Study questions on a minibinder for a Panacea domain-containing protein

The surface covered here is a patch on a Panacea domain-containing protein from Clostridia, where helices and loops meet and greasy, aromatic and charged side chains lie close together. The binder is an 87-residue minibinder that lays two helices across it. All structures and all changes in binding described below were computed, not measured, so whether any of these designs really binds is unknown.

Target sequence: MYKVLDVARYIINYSNKHKQMITNLKLQKILYFVQADFLVNRGEPCFKESIEAWDFGPVVPDVYHEYKKYGSRALPYIKEYIDFRENIWDSKVRSYDENTISIKDREMINEMIDSCSKYSAGALVEITHNQSPWIESYKSGWNNVIENDKIREFFKR
Starting binder: MSAKERYGKRFEKALEDIKKLDEEFEELYELYMSGAIPKSEFYDENKPLFRMFKLVAKIDYDIDSMSDEELEEALDEVEELLKKAQE

The two are predicted to dock like this:
């Protein structure tokens, strides 16, 4: 399992390299579909962090908050980032390294990014609104966790 | 001949054309998130933009079970809405 922010940076940088527009909203949907793909095809999650059912589909809160400063703007290629640790004194600026994601896992993630790039962010939102993982977890005014088992059950169909 | 073979190119064209509206959708989303407009102004299933999103989401989910008549009607509506959105 990866840290979700490592997966998010990989997705952002792949999208930028391939001239596929990526925003915070679209990033959340891609992360959801990547997690689903891993749950079905690897039998384990891609990242450990929870996915929550928000008004506009599945969201990974740590990633949403990391990139909300960009509003609706395209997310730029990430050359460097701050790697926060439990011990803040071990935190440091790191150069982006795509090798944080294994070559085998990159191939799976790349295919999902390319598949999602065909759809607008709004279409991806509506697709997730029609799927049982979001429908069964969502409650207006709450940020309920979408359990990985619900995701796996829907996508293995 | 499968529904994907009969309608797939037409569906993918619609997805590409809707994608050209991404900036408009994302701007409305940000206006809602900032509190400048109510949810009903941004997320209204009767607005053309969200109607198009609902139609393509249904086709994506149901293409193998939809009749040719249903697919024709859905794609005709998406295409009409796209034409109006470009005016």
């Amino acid at each position: 399992m990866y840290k979700v922010l490592d997966v998010a940076r990989y997705i952002i940088n792949y999208s930028n390299k391939h001239k596929q527009m990526i925003t915070n909203l679209k990033l959340q949907k891609i992360l959801y579909f990547v997690q689903a793909d891993f749950l079905v095809n690897r039998g384990e999650p891609c990242f450990k962090e929870s996915i929550e059912a928000w008004d506009f589909g599945p969201v990974v809160p740590d990633v949403y908050h990391e990139y909300k400063k960009y509003g609706s703007r395209a997310l730029p290629y990430i050359k460097e980032y701050i790697d926060f640790r439990e011990n803040i004194w071990d935190s440091k600026v790191r150069s982006y390294d795509e090798n944080t994601i294994s070559i085998k896992d990159r191939e799976m993630i790349n295919e999902m990014i390319d598949s999602c790039s065909k759809y607008s962010a709004g279409a991806l939102v509506e697709i997730t609104h029609n799927q049982s993982p979001w429908i069964e977890s969502y409650k207006s005014g709450w940020n309920n966790v979408i359990e990985n088992d619900k995701i796996r059950e829907f996508f293995k169909r | 001949m499968s529904a994907k073979e009969r309608y797939g190119k037409r569906f993918e064209k619609a997805l590409e054309d809707i994608k050209k509206l991404d900036e408009e959708f994302e701007e409305l989303y940000e206006l809602y998130m900032s509190g400048a407009i109510p949810k009903s102004e941004f997320y209204d299933e009767n607005k053309p933009l969200f109607r198009m999103f609902k139609l393509v989401a249904k086709i994506d989910y149901d293409i193998d079970s939809m009749s040719d008549e249903e697919l024709e009607e859905a794609l005709d509506e998406v295409e009409e809405l796209l034409k109006k959105a470009q005016e």

On the target, Leu25 and Phe56 offer greasy surface, with Asp55 beside Phe56 as a negative charge. Further along lie Tyr119, the small residues Ala121, Gly122 and Ala123, and then Glu126 and Ile127. In the starting binder, helix 1 sets Phe25 against Leu25, Ala121 and Gly122, while Glu26 hydrogen-bonds to Thr23. Helix 2 sets Phe42 against Phe56, and Phe53 against Gly122, Ala123 and Glu126. This binder is the first baseline. Each mutant is compared with the current baseline and replaces it only if it is predicted to bind better.

True or false: the Leu15Phe+Tyr61Trp mutant, with one swap on each helix, binds the target less tightly than the baseline does.

Result: True; it is predicted to bind much less tightly, and the baseline stays. In the baseline, binder Leu15 packs on target Tyr119 and binder Tyr61 on target Phe154. The mutant has no reliable modelled pose, so its contacts cannot explain the loss. Both new side chains are bulkier, which may be harder to fit, but the two swaps cannot be told apart.

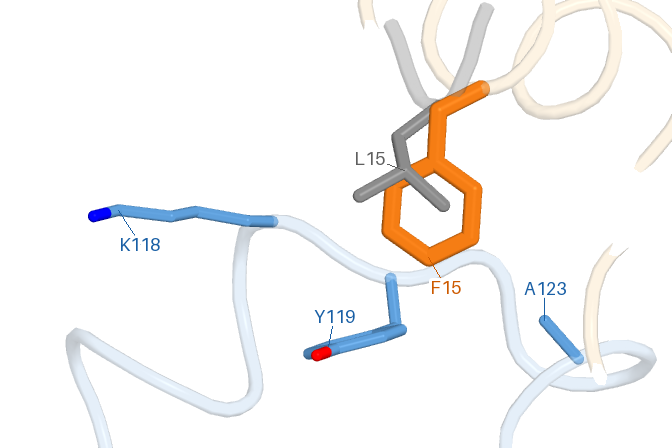
Close-up of Leu15Phe, with the old side chain in gray, the new one in orange, and target residues Lys118, Tyr119 and Ala123 in blue. These views use one predicted model apiece and draw its polar contacts as dashes; the text follows the consensus of the predictions, so the two can differ.

Does Tyr29Phe+Tyr32Phe+Tyr61Phe, which removes three hydroxyls from the binder, reduce its affinity for the target?

Result: Yes, a reduction is predicted, and the baseline stays. Phe29 still packs on target Leu25 and Phe56, and Phe61 on target Phe154. Position 32 changes more: Tyr32 packed on target Phe56, whereas Phe32 only grazes Asp55 and Phe56. Binder Tyr43 also lets go of Phe56. Losing polar hydroxyls may hurt near charged Asp55, though no single swap can be blamed.

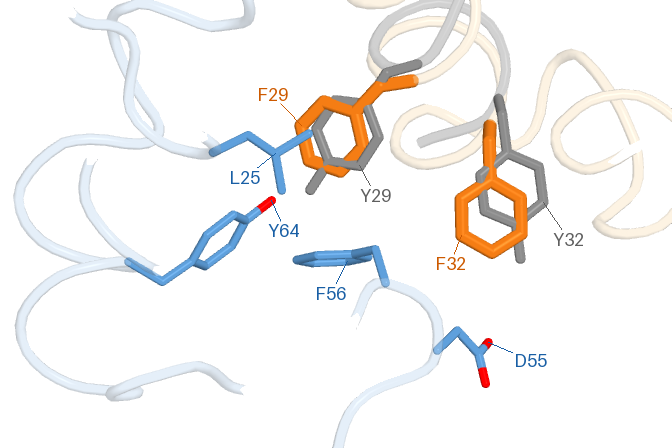
Close-up of Tyr29Phe and Tyr32Phe, with target residues Leu25, Asp55, Phe56 and Tyr64.

Rate Ser34Asn+Asp60His as a modification to the binder's binding.

Result: Beneficial, most likely, so this mutant becomes the baseline. Residue 34 has no steady contact with the target before or after. On helix 2, His60 keeps what Asp60 had: a hydrogen bond to target Tyr119 and packing on Tyr119 and Ile127. Nearby, binder Val56 now packs on Tyr119, and Tyr61 moves from Phe154 to Ile127, with a hydrogen bond to that residue's backbone. An aromatic ring without aspartate's negative charge may suit Tyr119 better, but the swaps were not separated.

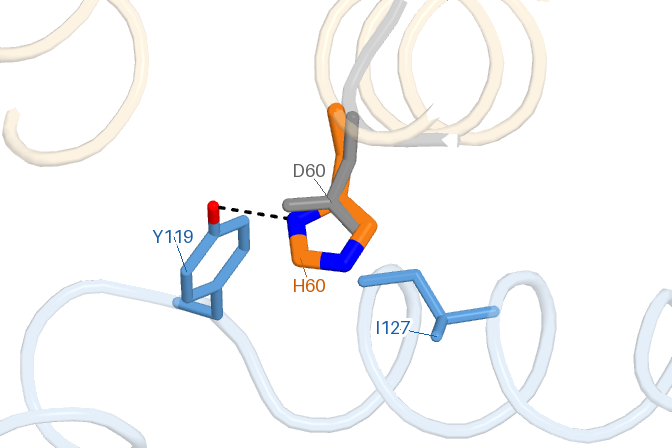
Close-up of Asp60His, with target residues Tyr119 and Ile127.

How would Glu27Arg+Phe53Leu change the binder's engagement with the target?

Result: It leaves predicted engagement about the same, and the baseline stays. Residue 27, at the edge of helix 1, only brushes target Ser72, as glutamate or as arginine. Leu53 touches the same Gly122, Ala123 and Glu126 as Phe53 did. Elsewhere, binder Asp22 gains a hydrogen bond to the backbone of Gly122, while Phe25 trades Ala121 for Val125. These small exchanges may roughly cancel.

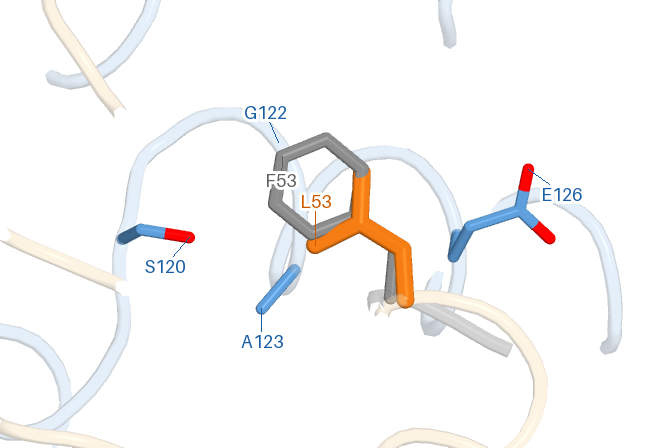
Close-up of Phe53Leu, with target residues Ser120, Gly122, Ala123 and Glu126.

Classify the effect of Leu28Thr, a single swap on helix 1, on interface affinity: enhancing, neutral, or detrimental?

Result: Enhancing, by prediction, so Thr28 joins Asn34 and His60 in the baseline. Neither Leu28 nor Thr28 has a steady contact with the target. Binder Lys39 gains a salt bridge with target Asp55, but Asp22 loses a hydrogen bond to the backbone of Ala121, and Phe25 loses its packing on Leu25 and Ala121. The contacts do not clearly account for the gain. Threonine is less greasy than leucine, which may suit a position that the target leaves uncovered.

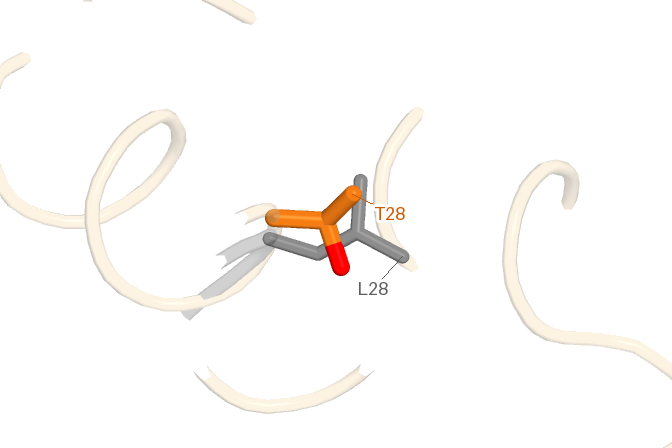
Close-up of Leu28Thr, with no target residue close enough to be drawn.

Indicate whether Tyr29Trp+Tyr32Arg+Tyr43Arg raises, lowers, or preserves binding to the target.

Result: Lowers it, by a large predicted margin, and the baseline stays. Trp29 keeps target Leu25 and Phe56 and adds Tyr64. Arg32 replaces tyrosine's hydrogen bond to Asp55 with a salt bridge and still packs on Phe56. Arg43, however, has no steady contact where Tyr43 packed on Phe56, and binder Lys39 loses both its salt bridge with Asp55 and its packing on Phe56. Giving up an aromatic partner for Phe56 may cost more than the new charge returns, though the three swaps came together.

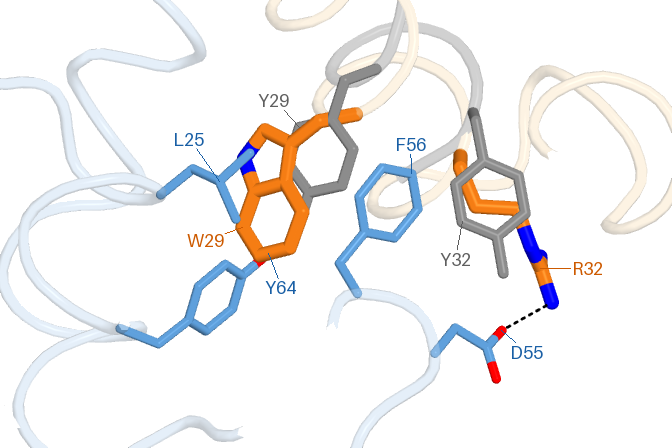
Close-up of Tyr29Trp and Tyr32Arg, with target residues Leu25, Asp55, Phe56 and Tyr64.

True or false: the Glu26Lys+Tyr29Phe mutant binds the target less tightly than the baseline does.

Result: True; the predicted loss is large, and the baseline stays. Glu26 hydrogen-bonded to target Thr23 and packed on Thr23 and Leu25. Lys26 drops all of that, leaving only a hydrogen bond from its own backbone to Ser72. Phe29 keeps Tyr29's packing on Leu25 and Phe56. Reversing the charge at position 26 may be the larger problem, but the pair does not prove it.

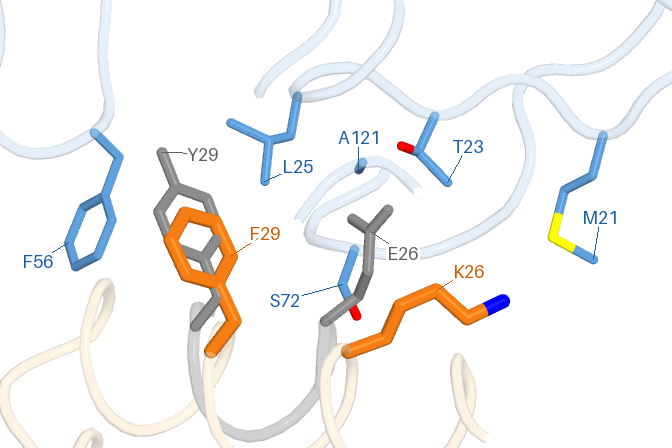
Close-up of Glu26Lys and Tyr29Phe, with target residues Met21, Thr23, Leu25, Phe56, Ser72 and Ala121.

Does Leu15Gln+Glu26Gln+Phe42Ile reduce the binder's affinity for the target?

Result: Yes, a reduction is predicted, and the baseline stays. The direct contacts largely survive: Gln15 still packs on target Lys118 and Tyr119, Gln26 still hydrogen-bonds to Thr23, and Ile42 still packs on Phe56. Binder Lys39 loses Phe56, and Phe53 loses Glu126. One possible reason is that glutamine is less greasy than leucine and isoleucine lacks an aromatic ring, but the contacts alone do not settle it.

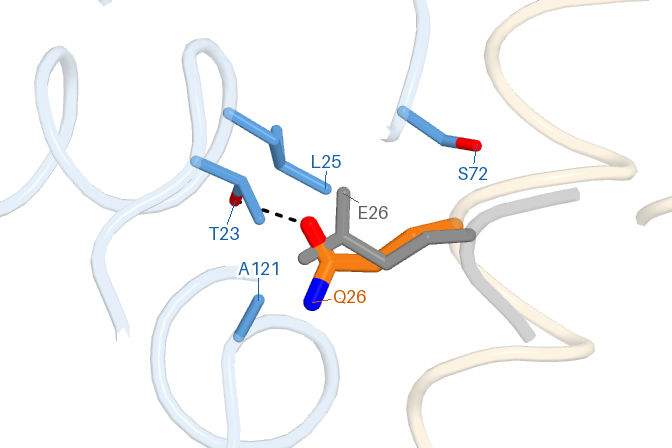
Close-up of Glu26Gln, with target residues Thr23, Leu25, Ser72 and Ala121.

Rate Phe53Leu, now tried alone on helix 2, as a modification to the binder's binding.

Result: Harmful, most likely, and by a large margin; the baseline stays. Leu53 touches the same target residues as Phe53: Gly122, Ala123 and Glu126. Leucine has no aromatic ring and is smaller, so it may fill this patch less well. The same swap looked neutral earlier, but there it came with Glu27Arg and on a baseline that still had Leu28. Its cost may therefore depend on its surroundings.

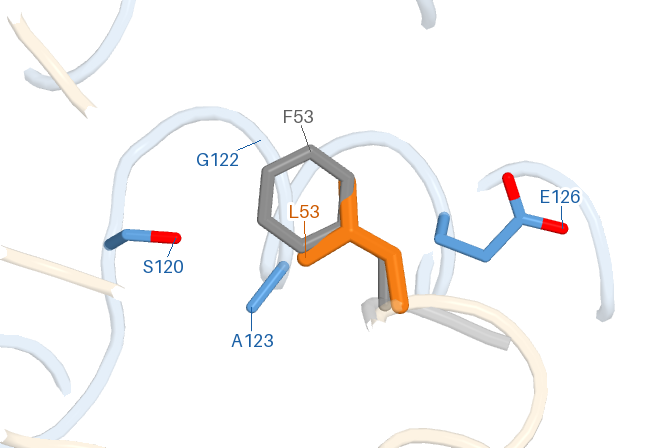
Close-up of Phe53Leu in the current baseline, with target residues Ser120, Gly122, Ala123 and Glu126.

How would Glu26Tyr+Tyr29Val+Tyr61Val change the binder's engagement with the target?

Result: It weakens predicted engagement greatly, and the baseline stays. The baseline has Glu26 on target Thr23 and Leu25, Tyr29 on Leu25 and Phe56, and Tyr61 on Ile127, Asn130 and Gln131. The mutant has no reliable modelled pose, so the fate of those contacts is unknown. Valine can supply neither tyrosine's ring nor its hydroxyl, which may matter at two of the three positions.

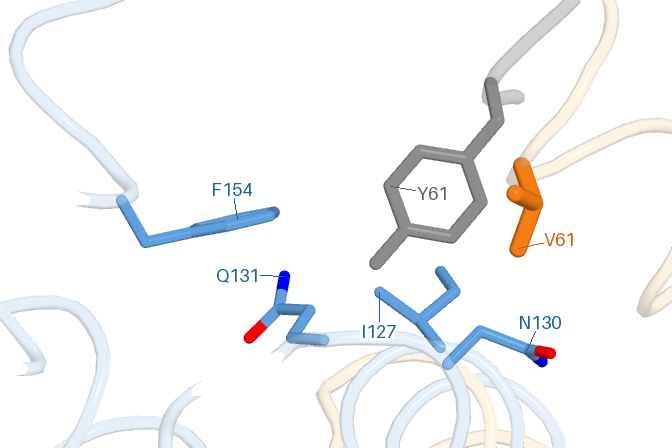
Close-up of Tyr61Val, with the variant laid onto the earlier design's pose and target residues Ile127, Asn130, Gln131 and Phe154.

Classify the effect of Phe25Tyr, a single swap on helix 1, on interface affinity: enhancing, neutral, or detrimental?

Result: Detrimental, by prediction, and the baseline stays. Phe25 packs on target Gly122; Tyr25 keeps that and adds Leu25. Binder Lys54 even gains a salt bridge with Glu126. The contact list therefore does not explain the loss. The added hydroxyl may be unwelcome beside such nonpolar neighbors.

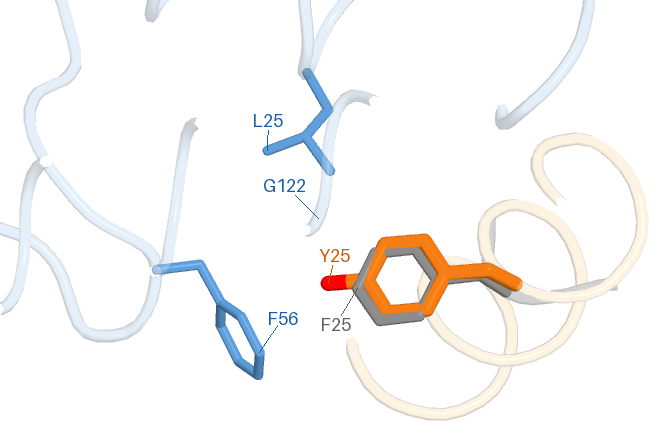
Close-up of Phe25Tyr, with target residues Leu25, Phe56 and Gly122.

Indicate whether Glu27Arg+Tyr61Gln+Glu87Gln raises, lowers, or preserves binding to the target.

Result: Raises it, by prediction, so all three swaps enter the baseline. Arg27 still only brushes target Ser72, and residue 87, in a loop, has no steady contact either way. At position 61, tyrosine's contacts with Ile127, Asn130 and Gln131 give way to a hydrogen bond and packing on Asn130 alone. Glutamine's polar side chain may suit polar Asn130, but the gain belongs to the set.

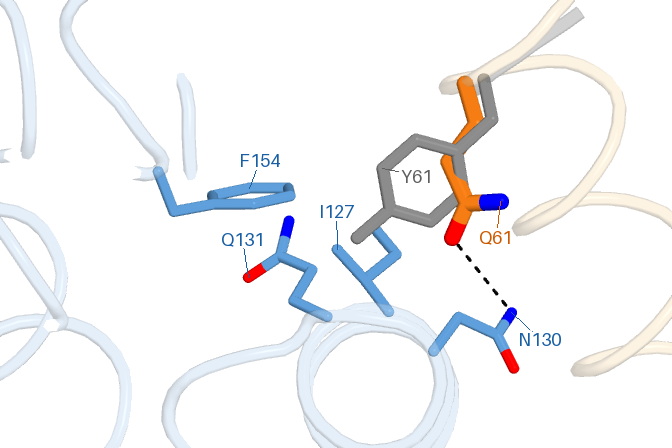
Close-up of Tyr61Gln, with target residues Ile127, Asn130, Gln131 and Phe154.

True or false: the Lys19Arg mutant binds the target less tightly than the baseline does.

Result: False; binding is predicted to be roughly equal, and the baseline stays. Both side chains pack on target Lys118, Tyr119 and Ser120. Lysine hydrogen-bonds to the backbone of Ser117, arginine to that of Lys118. Both carry a positive charge, which may be why the exchange matters little.

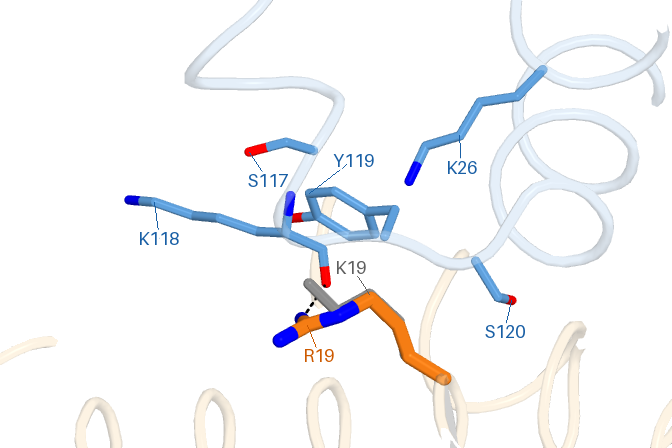
Close-up of Lys19Arg, with target residues Lys26, Ser117, Lys118, Tyr119 and Ser120.

Does Ile18Ala+Phe25Tyr reduce the binder's affinity for the target?

Result: Yes, a reduction is predicted, and the baseline stays. Residue 18 makes only slight contact with target Ser120, before and after. Tyr25 still packs on Gly122, while binder Lys39 loses its packing on Phe56. Tyr25 also did worse alone, so its extra hydroxyl may contribute again; the share due to Ala18 is unknown.

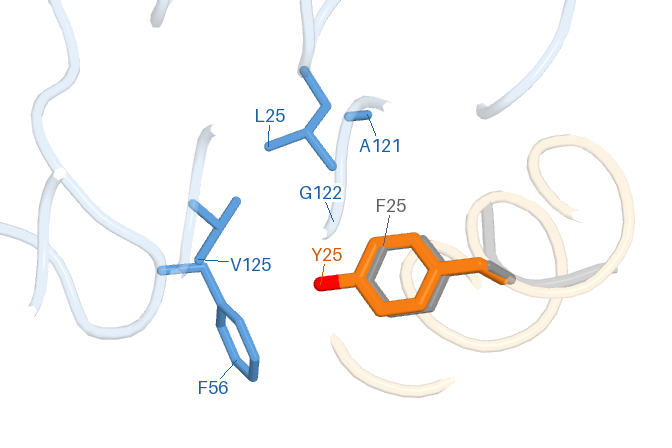
Close-up of Phe25Tyr beside Ile18Ala, with target residues Leu25, Phe56, Ala121, Gly122 and Val125.

Rate Glu26Leu+Phe53Leu as a modification to the binder's binding.

Result: Harmful, most likely, and the baseline stays. Leu26 loses the hydrogen bond to target Thr23 and only skims Met21, Thr23, Leu25 and Ser72. Leu53 again keeps Gly122, Ala123 and Glu126. Binder Glu30 gains hydrogen bonds to Ser72, but Gln61 loses its bond to Asn130. A greasy side chain cannot replace glutamate's polar contact, which may add to the cost of losing the ring at 53.

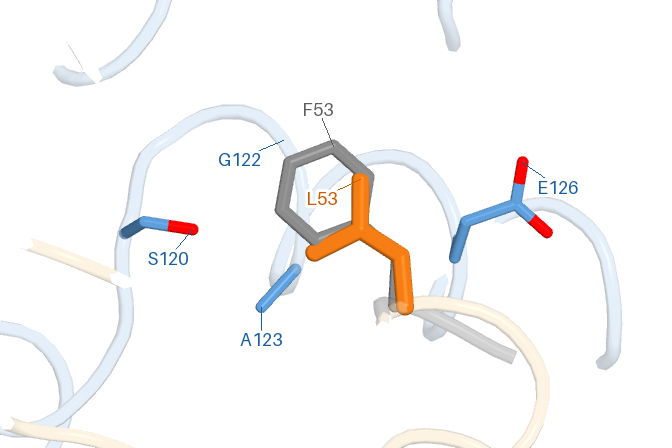
Close-up of Phe53Leu beside Glu26Leu, with target residues Ser120, Gly122, Ala123 and Glu126.

The best design overall is therefore the baseline carrying Glu27Arg, Leu28Thr, Ser34Asn, Asp60His, Tyr61Gln and Glu87Gln, with a large predicted gain over the starting binder.

Final binder: MSAKERYGKRFEKALEDIKKLDEEFERTYELYMNGAIPKSEFYDENKPLFRMFKLVAKIHQDIDSMSDEELEEALDEVEELLKKAQQ

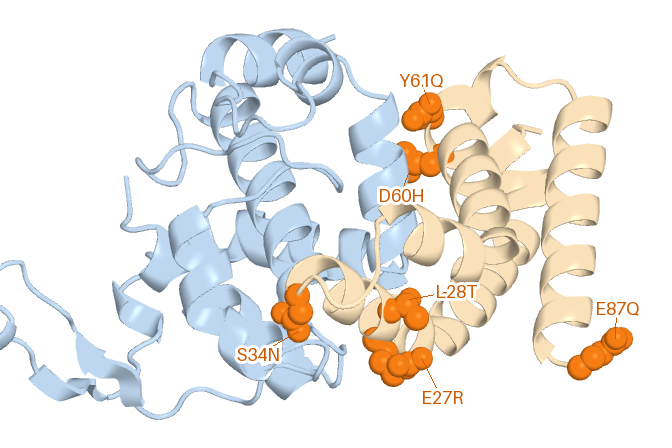
The whole final complex, with the target in pale blue, the binder in pale orange, and the side chains that differ from the start as orange spheres.

What does this target want from a binder? The predictions favor phenylalanine at 25, against Gly122; tyrosine there lost both alone and in company. They also favor phenylalanine at 53, against Gly122, Ala123 and Glu126, although leucine was once tolerated. Glutamate at 26 looks worth keeping for Thr23, since lysine, glutamine, tyrosine and leucine all appeared in losing sets. Around Phe56 and Asp55, the safest course is to keep Tyr29, Tyr32, Phe42 and Tyr43, with Lys39 nearby to pair with Asp55. Changes to those four aromatics always came in losing groups, so their separate costs remain open. Leu15 is a similar case beside Tyr119. Position 19 accepts either lysine or arginine. Histidine at 60 and glutamine at 61 arrived in winning sets, which supports them without proving either. Threonine at 28 helped alone, a reminder that a residue without target contacts can still matter. The things to avoid are a hydroxyl added at 25, a lost ring at 53, and the assumption that keeping the same contacts keeps the binding.